Nanobody substitutions against a Paenibacillus SunI-like protein

The target is the sublancin immunity protein SunI-like PH domain-containing protein from Paenibacillus.

Target sequence: MLGITVARKGDQLVIRWQLTKVEIPLEQIVSVIEDATYAGEIKDAIRIGLPQGTTDRIVIRTKDAAYLLFTTNAQSILTNINQYRDEYFKASS

Starting nanobody (VHH), numbered sequentially along the chain: QLQLVESGGGLVQAGGSMRLSCAASRNIAYTIVGWHRQAPGKQRELVAKILAHRTLYADSVKGRFTISRDNTKNTVYLQMNSLKVEDTAVYYCAAEIGSEKRQYWGQGTQVTVSS

Computed backbone of the complex, before any changes:
């Protein structure tokens, strides 16, 4: 499958799509929202994936940027990202 | 460098309320900030911590204490209600900056709950 994958590496969220790799500090993530209507409303969002052939949109807002993910796996990606954020927060002092 | 200054401590009767403030010298909106306390003869323990909209409380204070943040003032608060004598301690504000892998601590503020 050539879709978006997410993983945790240390304190970073790692987003991969084809040859693209984006690393986002978990502490800097403000919100992670599934919203199919946001593709046209978020000016200057960093786009990951292709809208053609995908049904789902995830907006990740961070301290410095917004990311718009085009995927068919939004539920799984949201679950994993929020799990990484919770684990980071709980493990911190 | 980050400086943290606690305020708001003092003497209060059991059942009363008190609000602690932790003022930061720099922006802490994207920083884990927590309140810790140390009672005489005991180890320092976490009371509450906050990152963005996530909060976590020690079991002994759940339902009585509330941590909150005002990013416009770079300040984190601890609202303490239904205080008990066992809440008597020095309360410390701490901040953890992940990119620096460092914790910063305030000097502490005394909270004394009398029966």
């Amino acid at each position: 499958m050539l879709g978006i994958t997410v993983a945790r590496k240390g304190d970073q969220l790692v987003i991969r799509w084809q040859l693209t790799k984006v690393e986002i500090p978990l502490e800097q993530i403000v919100s992670v929202i599934e919203d199919a209507t946001y593709a046209g409303e978020i000016k200057d969002a960093i786009r990951i994936g292709l809208p053609q052939g995908t049904t789902d949109r995830i907006v990740i807002r961070t301290k410095d940027a917004a990311y718009l993910l085009f995927t068919t796996n939004a539920q799984s990606i949201l679950t994993n990202i929020n799990q990484y954020r919770d684990e980071y927060f709980k493990a911190s002092s | 460098q980050l400086q943290l200054v606690e305020s708001g401590g003092g003497l209060v009767q059991a059942g009363g309320s008190m609000r602690l403030s932790c003022a930061a010298s720099r922006n802490i909106a994207y920083t884990i900030v927590g309140w810790h306390r140390q009672a005489p003869g005991k180890q320092r323990e976490l009371v509450a911590k906050i990152l963005a909209h996530r909060t976590l409380y020690a079991d002994s204070v759940k339902g009585r204490f509330t941590i909150s943040r005002d990013n416009t003032k770079n300040t984190v608060y601890l609202q303490m209600n239904s205080l008990k004598v066992e809440d008597t301690a020095v309360y410390y504000c701490a901040a953890e900056i992940g990119s620096e892998k460092r914790q910063y601590w305030g000097q502490g503020t005394q909270v004394t709950v009398s029966s």

All structures and binding outcomes here are computed predictions, and none has been measured.

Introduced into the starting binder, our first reference, Y to E at position 30 is a large setback for predicted binding. Y30, in CDR1, rests against the target's V30 and K63, and the mutant cannot be placed reliably on the target. Glutamate could in principle pair with the lysine, but that apparently does not replace the packing of a ring.

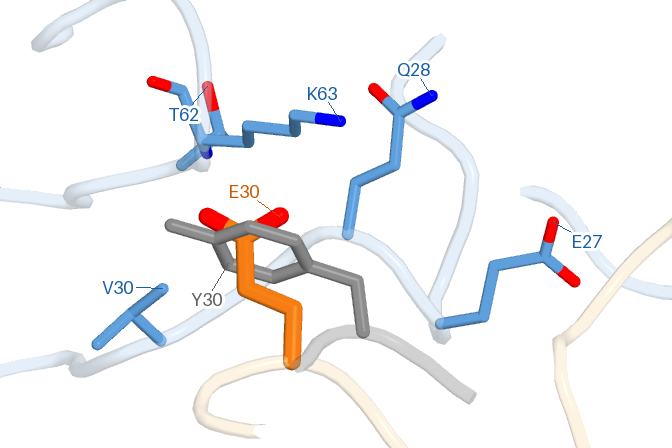
Y to E at position 30, with the old side chain gray, the new one orange and target residues E27, Q28, V30, T62 and K63 blue. Here and below, any dashes link polar atoms that lie close in one sampled model; the text counts only contacts that most of the models share.

Comparing Y in place of R at position 54 with the reference, the predicted advantage goes to the reference by a wide margin. R54, in CDR2, forms a salt bridge with the target's helical D86 and lies against its R85 and F89, despite the like charge of R85. The mutant has no dependable bound model. Tyrosine might still pack, but it cannot supply the salt bridge.

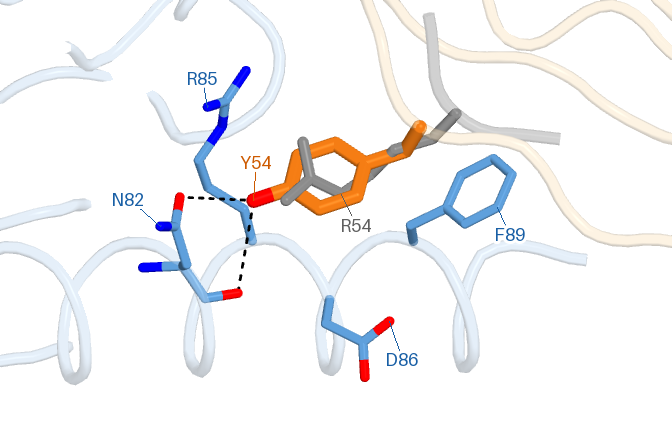
R to Y at position 54, beside target residues N82, R85, D86 and F89.

For G to S at position 98, predicted affinity is down. The backbone of G98, in CDR3, hydrogen-bonds to the target's E27, while the mutant's placement is uncertain. Glycine allows backbone angles that other residues disfavor, so the loop may need that freedom, or may lack room for a side chain.

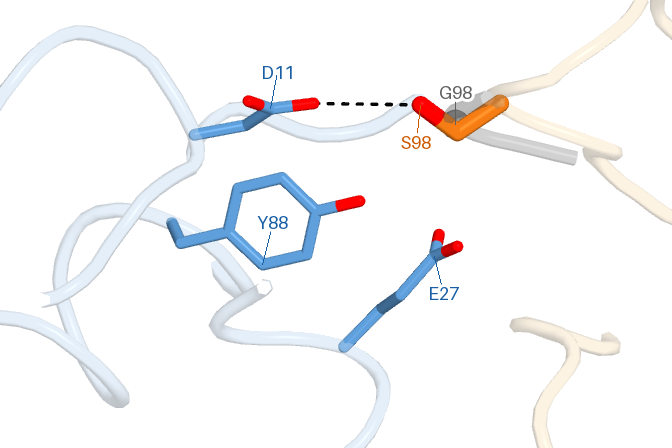
G to S at position 98, with target residues D11, E27 and Y88.

Y to W at position 30 seems to hurt binding in the prediction. Tryptophan keeps an aromatic surface where tyrosine meets the target's V30 and K63, yet no trustworthy complex emerges. The larger double ring may fit this spot less well.

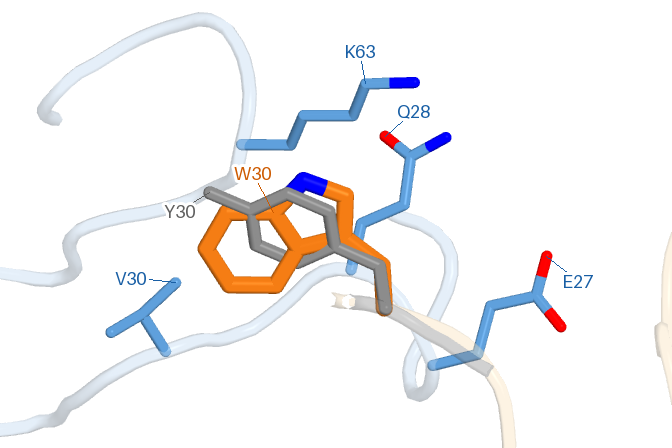
Y to W at position 30, near target residues E27, Q28, V30 and K63.

Following L to F at position 51, the binder is expected to hold the target less tightly. L51, in CDR2, nestles against the target's helical Y88 and F89. The mutant's contacts cannot be read with confidence, but a rigid ring may fit against these two aromatics less easily than a branched aliphatic side chain does.

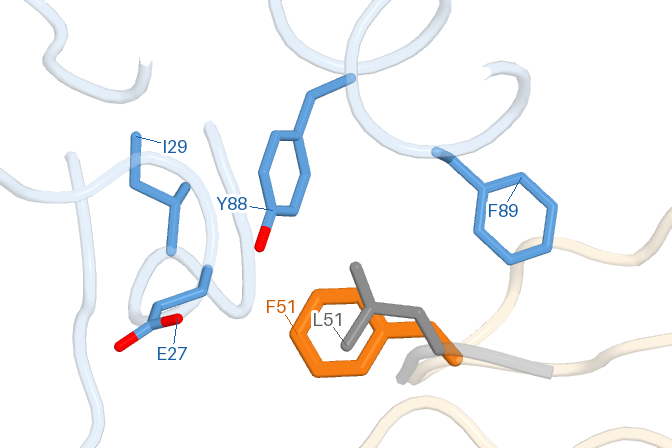
L to F at position 51, with target residues E27, I29, Y88 and F89.

In this binder, R to D at position 54 is a major setback for modelled binding. No reliable arrangement is found for the mutant. Aspartate would face the target's D86 with a like charge where arginine makes a salt bridge, and it is probably too short to cover the target's F89.

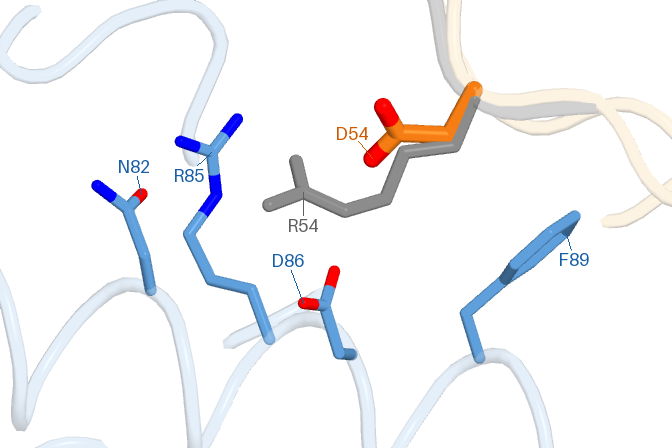
R to D at position 54, laid onto the reference pose, with target residues N82, R85, D86 and F89.

Set against the reference, R to E at position 54 is at a large predicted disadvantage, again without a credible complex. Extra length does not rescue the acid, nor does the nearby positive charge of the target's R85. Tyrosine, aspartate and glutamate all give up the ion pair with the target's D86, which suggests that this pairing matters.

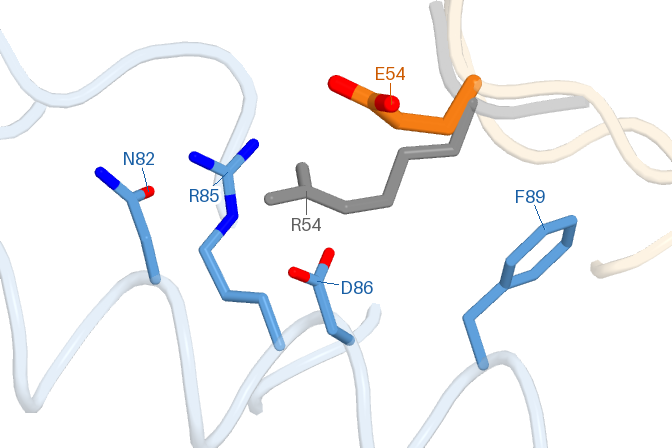
R to E at position 54, overlaid on the reference pose beside target residues N82, R85, D86 and F89.

With L to Y at position 51, computed affinity drops. Leucine's packing against the target's Y88 and F89 gives way to an uncertain placement. Tyrosine fares much as phenylalanine does, so the bulk or shape of the ring is a likelier cause than the hydroxyl.

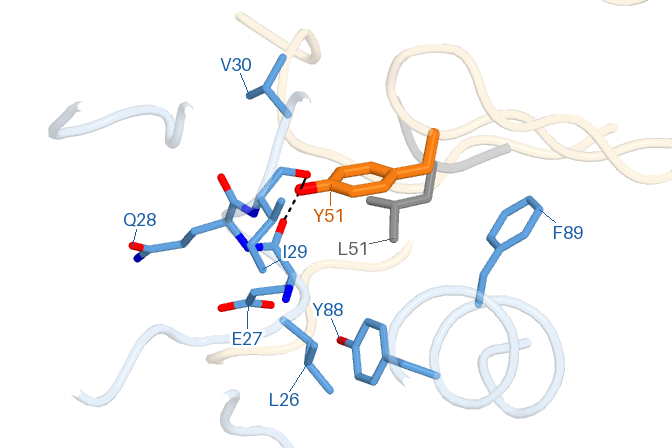
L to Y at position 51, among target residues including E27, I29, V30, Y88 and F89.

T to H at position 31 seems to help predicted binding. Neither threonine nor histidine at this CDR1 position keeps a consistent contact with the target in these models, so the contacts do not explain the gain. The substitution is carried forward, and this mutant becomes the reference.

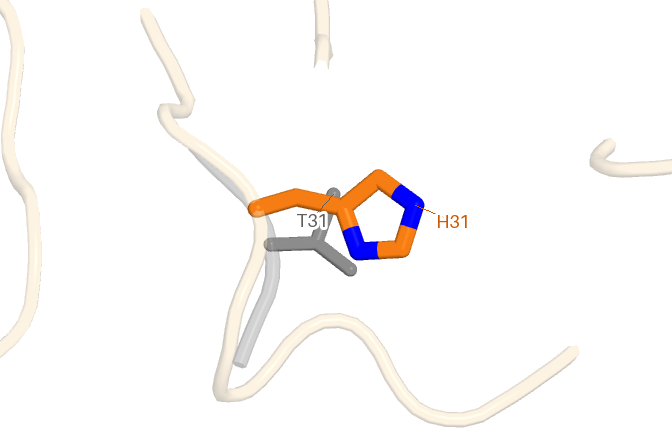
T to H at position 31, with no target residue close enough to be drawn.

After Y to E at position 30, now alongside H31, the binder is expected to bind far less tightly. Y30 still lies on the target's V30 and K63 in the reference, and the glutamate mutant again lacks a convincing bound structure. Histidine next door does not appear to relax the need for that packing.

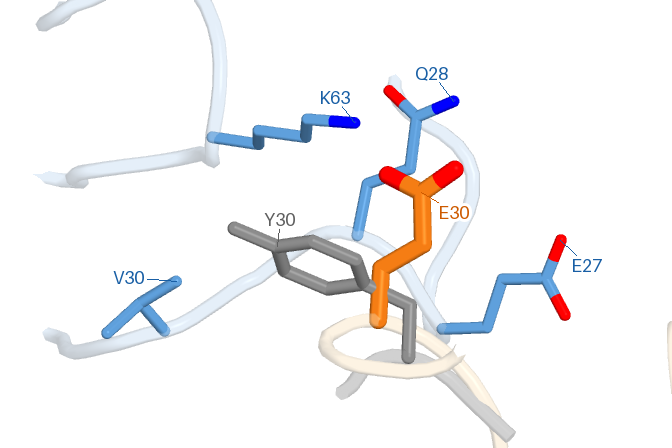
Y to E at position 30, with target residues E27, Q28, V30 and K63.

Introduced into the reference, E to F at position 96 improves predicted binding. E96, in CDR3, packs against and hydrogen-bonds to the target's S92, and also bonds to the backbone of its S93. F96 loses those bonds but keeps the packing, and the binder's Q103 now settles against S93. Close fit may count for more than hydrogen bonds at this end of the target chain, perhaps because a partly buried acid is costly to strip of water. F96 joins H31 in the reference.

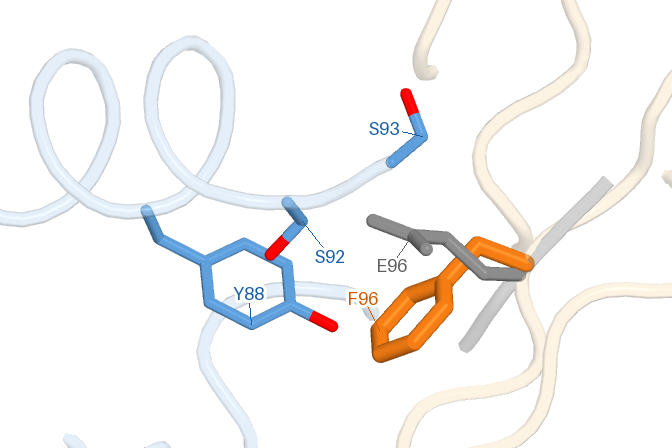
E to F at position 96, beside target residues Y88, S92 and S93.

Between I to P at position 32 and the reference, the prediction strongly favors the reference. I32, in CDR1, presses against the target's Y88, F89 and S92, whereas the mutant has no well-defined position on the target. Proline offers less hydrophobic reach, constrains the backbone and removes an amide hydrogen, so it may disturb both the contact and the local fold.

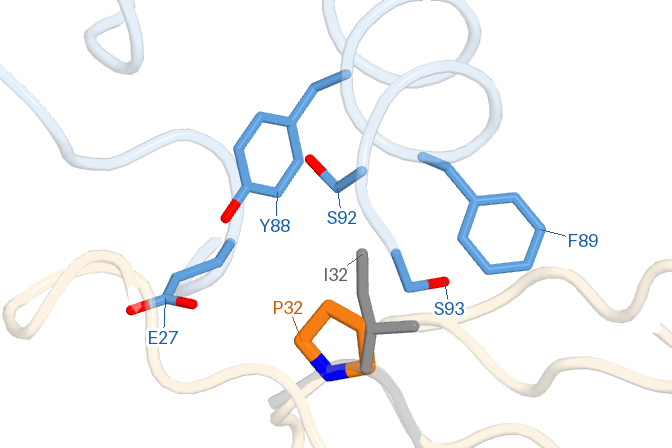
I to P at position 32, laid onto the reference pose, with target residues E27, Y88, F89, S92 and S93.

For H to D at position 53, predicted affinity is up. H53, in CDR2, only grazes the target's V30, while D53 forms a salt bridge with the target's R85. This plausibly also eases the repulsion between R85 and the binder's R54. Elsewhere, the binder's L51 gains packing against the target's E27, and the binder's K101 gains a salt bridge with the target's D11. The reference now carries H31, D53 and F96.

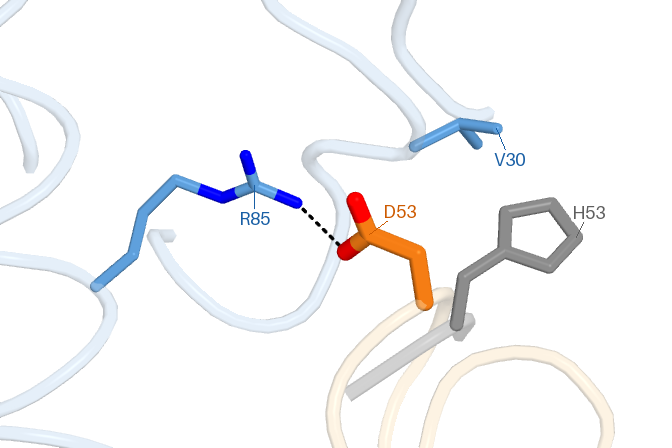
H to D at position 53, with target residues V30 and R85.

Y to W at position 30, made in this reference, seems to hurt modelled binding badly. Tryptophan lies against the target's V30 and K63 just as tyrosine does, so the contacts alone do not account for the loss. Tryptophan does worse in both backgrounds, which suggests a preference for tyrosine's size or hydroxyl.

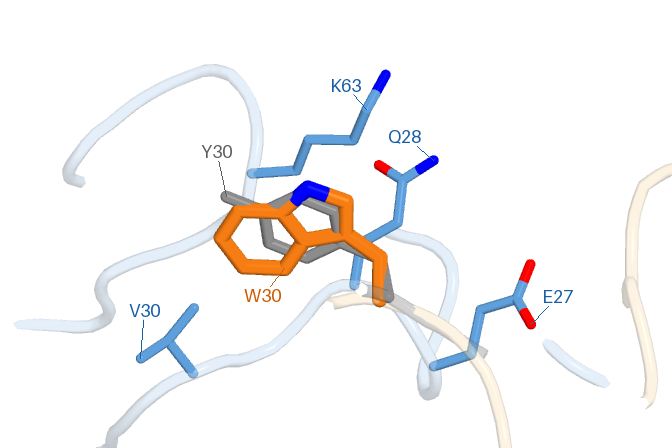
Y to W at position 30, beside target residues E27, Q28, V30 and K63.

Following H to G at position 31, the binder is predicted to bind less tightly. In the current reference, H31 does hydrogen-bond to the target's E27, and glycine makes no lasting contact. The backbone of the binder's S99 picks up a bond to E27, but the binder's Q103 loses its packing against the target's S93. Histidine outperforms threonine even without the E27 bond, so it may also help to shape CDR1.

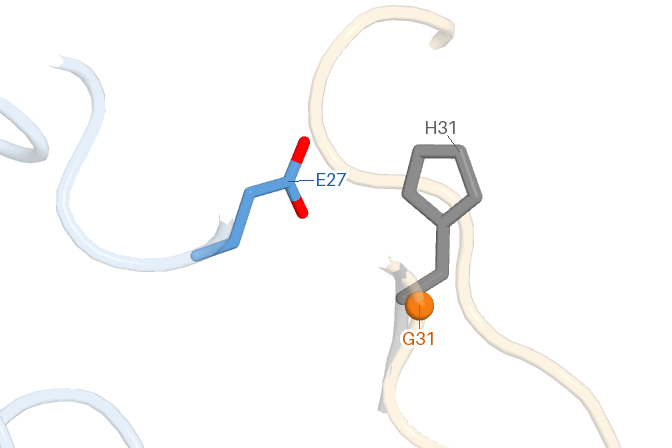
H to G at position 31, with target residue E27.

In this binder, K to V at position 49 is a severe setback for predicted binding. K49, in CDR2, hydrogen-bonds to the backbone of the target's F89, K90 and S92 and leans on F89. Its amine probably caps the end of the helix, where free carbonyls welcome a positive charge. Valine is short and has no side-chain donor, and the mutant yields no reliable complex.

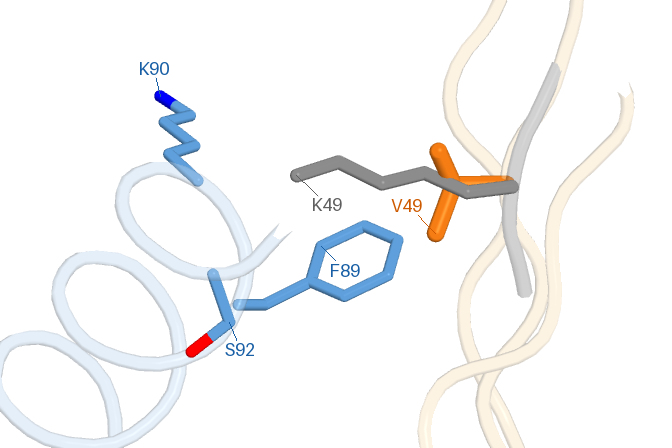
K to V at position 49, overlaid on the reference pose with target residues F89, K90 and S92.

T to K at position 55 ties with the reference for predicted binding, or nearly so. Threonine and lysine at this CDR2 position both just brush the target's F89, so the added length and charge seem to have little to act on. The reference keeps T55.

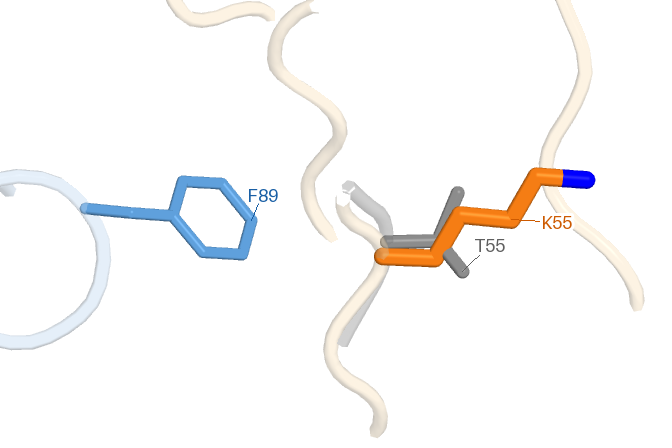
T to K at position 55, beside target residue F89.

The best design overall combines T to H at position 31, H to D at position 53 and E to F at position 96. Its predicted binding is far better than that of the start, and its interface is modelled with confidence.

Final sequence: QLQLVESGGGLVQAGGSMRLSCAASRNIAYHIVGWHRQAPGKQRELVAKILADRTLYADSVKGRFTISRDNTKNTVYLQMNSLKVEDTAVYYCAAFIGSEKRQYWGQGTQVTVSS

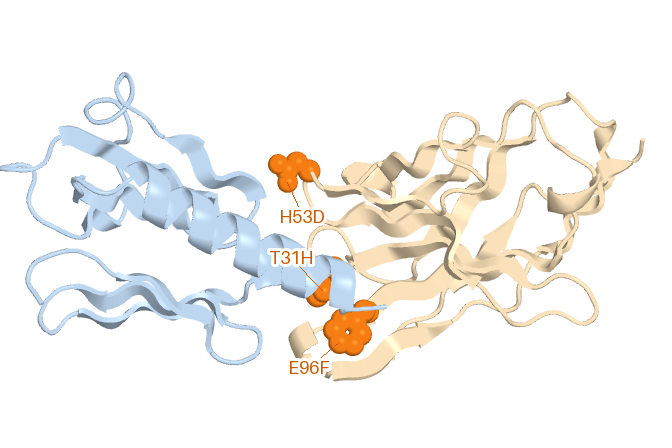
The whole final complex, with the target pale blue, the binder pale orange and the side chains that differ from the start as orange spheres.

The predictions favor a binder that covers the target's helical Y88 and F89 with aliphatic side chains. The binder's I32 and L51 meet both rings, and its L56, which is not varied here, adds to the cover on F89. Around this patch they favor well-placed charges: K49 on the binder for the backbone at the helix end, R54 for the target's D86, and D53 for the target's R85. In the final model, R54 also hydrogen-bonds to the target's N82.

Elsewhere on the binder, they favor Y30 against the target's V30 and K63, H31 and the G98 backbone for hydrogen bonds to the target's E27, and F96 over an acid against the target's S92. The binder's K101 and Q103 reach the target's D11 and S93 respectively, though no mutant tests them, and binder position 55 accepts threonine or lysine.

The binder substitutions that the predictions disfavor are glutamate or tryptophan at 30, glycine at 31, proline at 32, valine at 49, phenylalanine or tyrosine at 51, an acid or tyrosine at 54, and serine at 98. Charge needs exact placement: aspartate improves predicted binding at position 53 and sharply weakens it one residue along.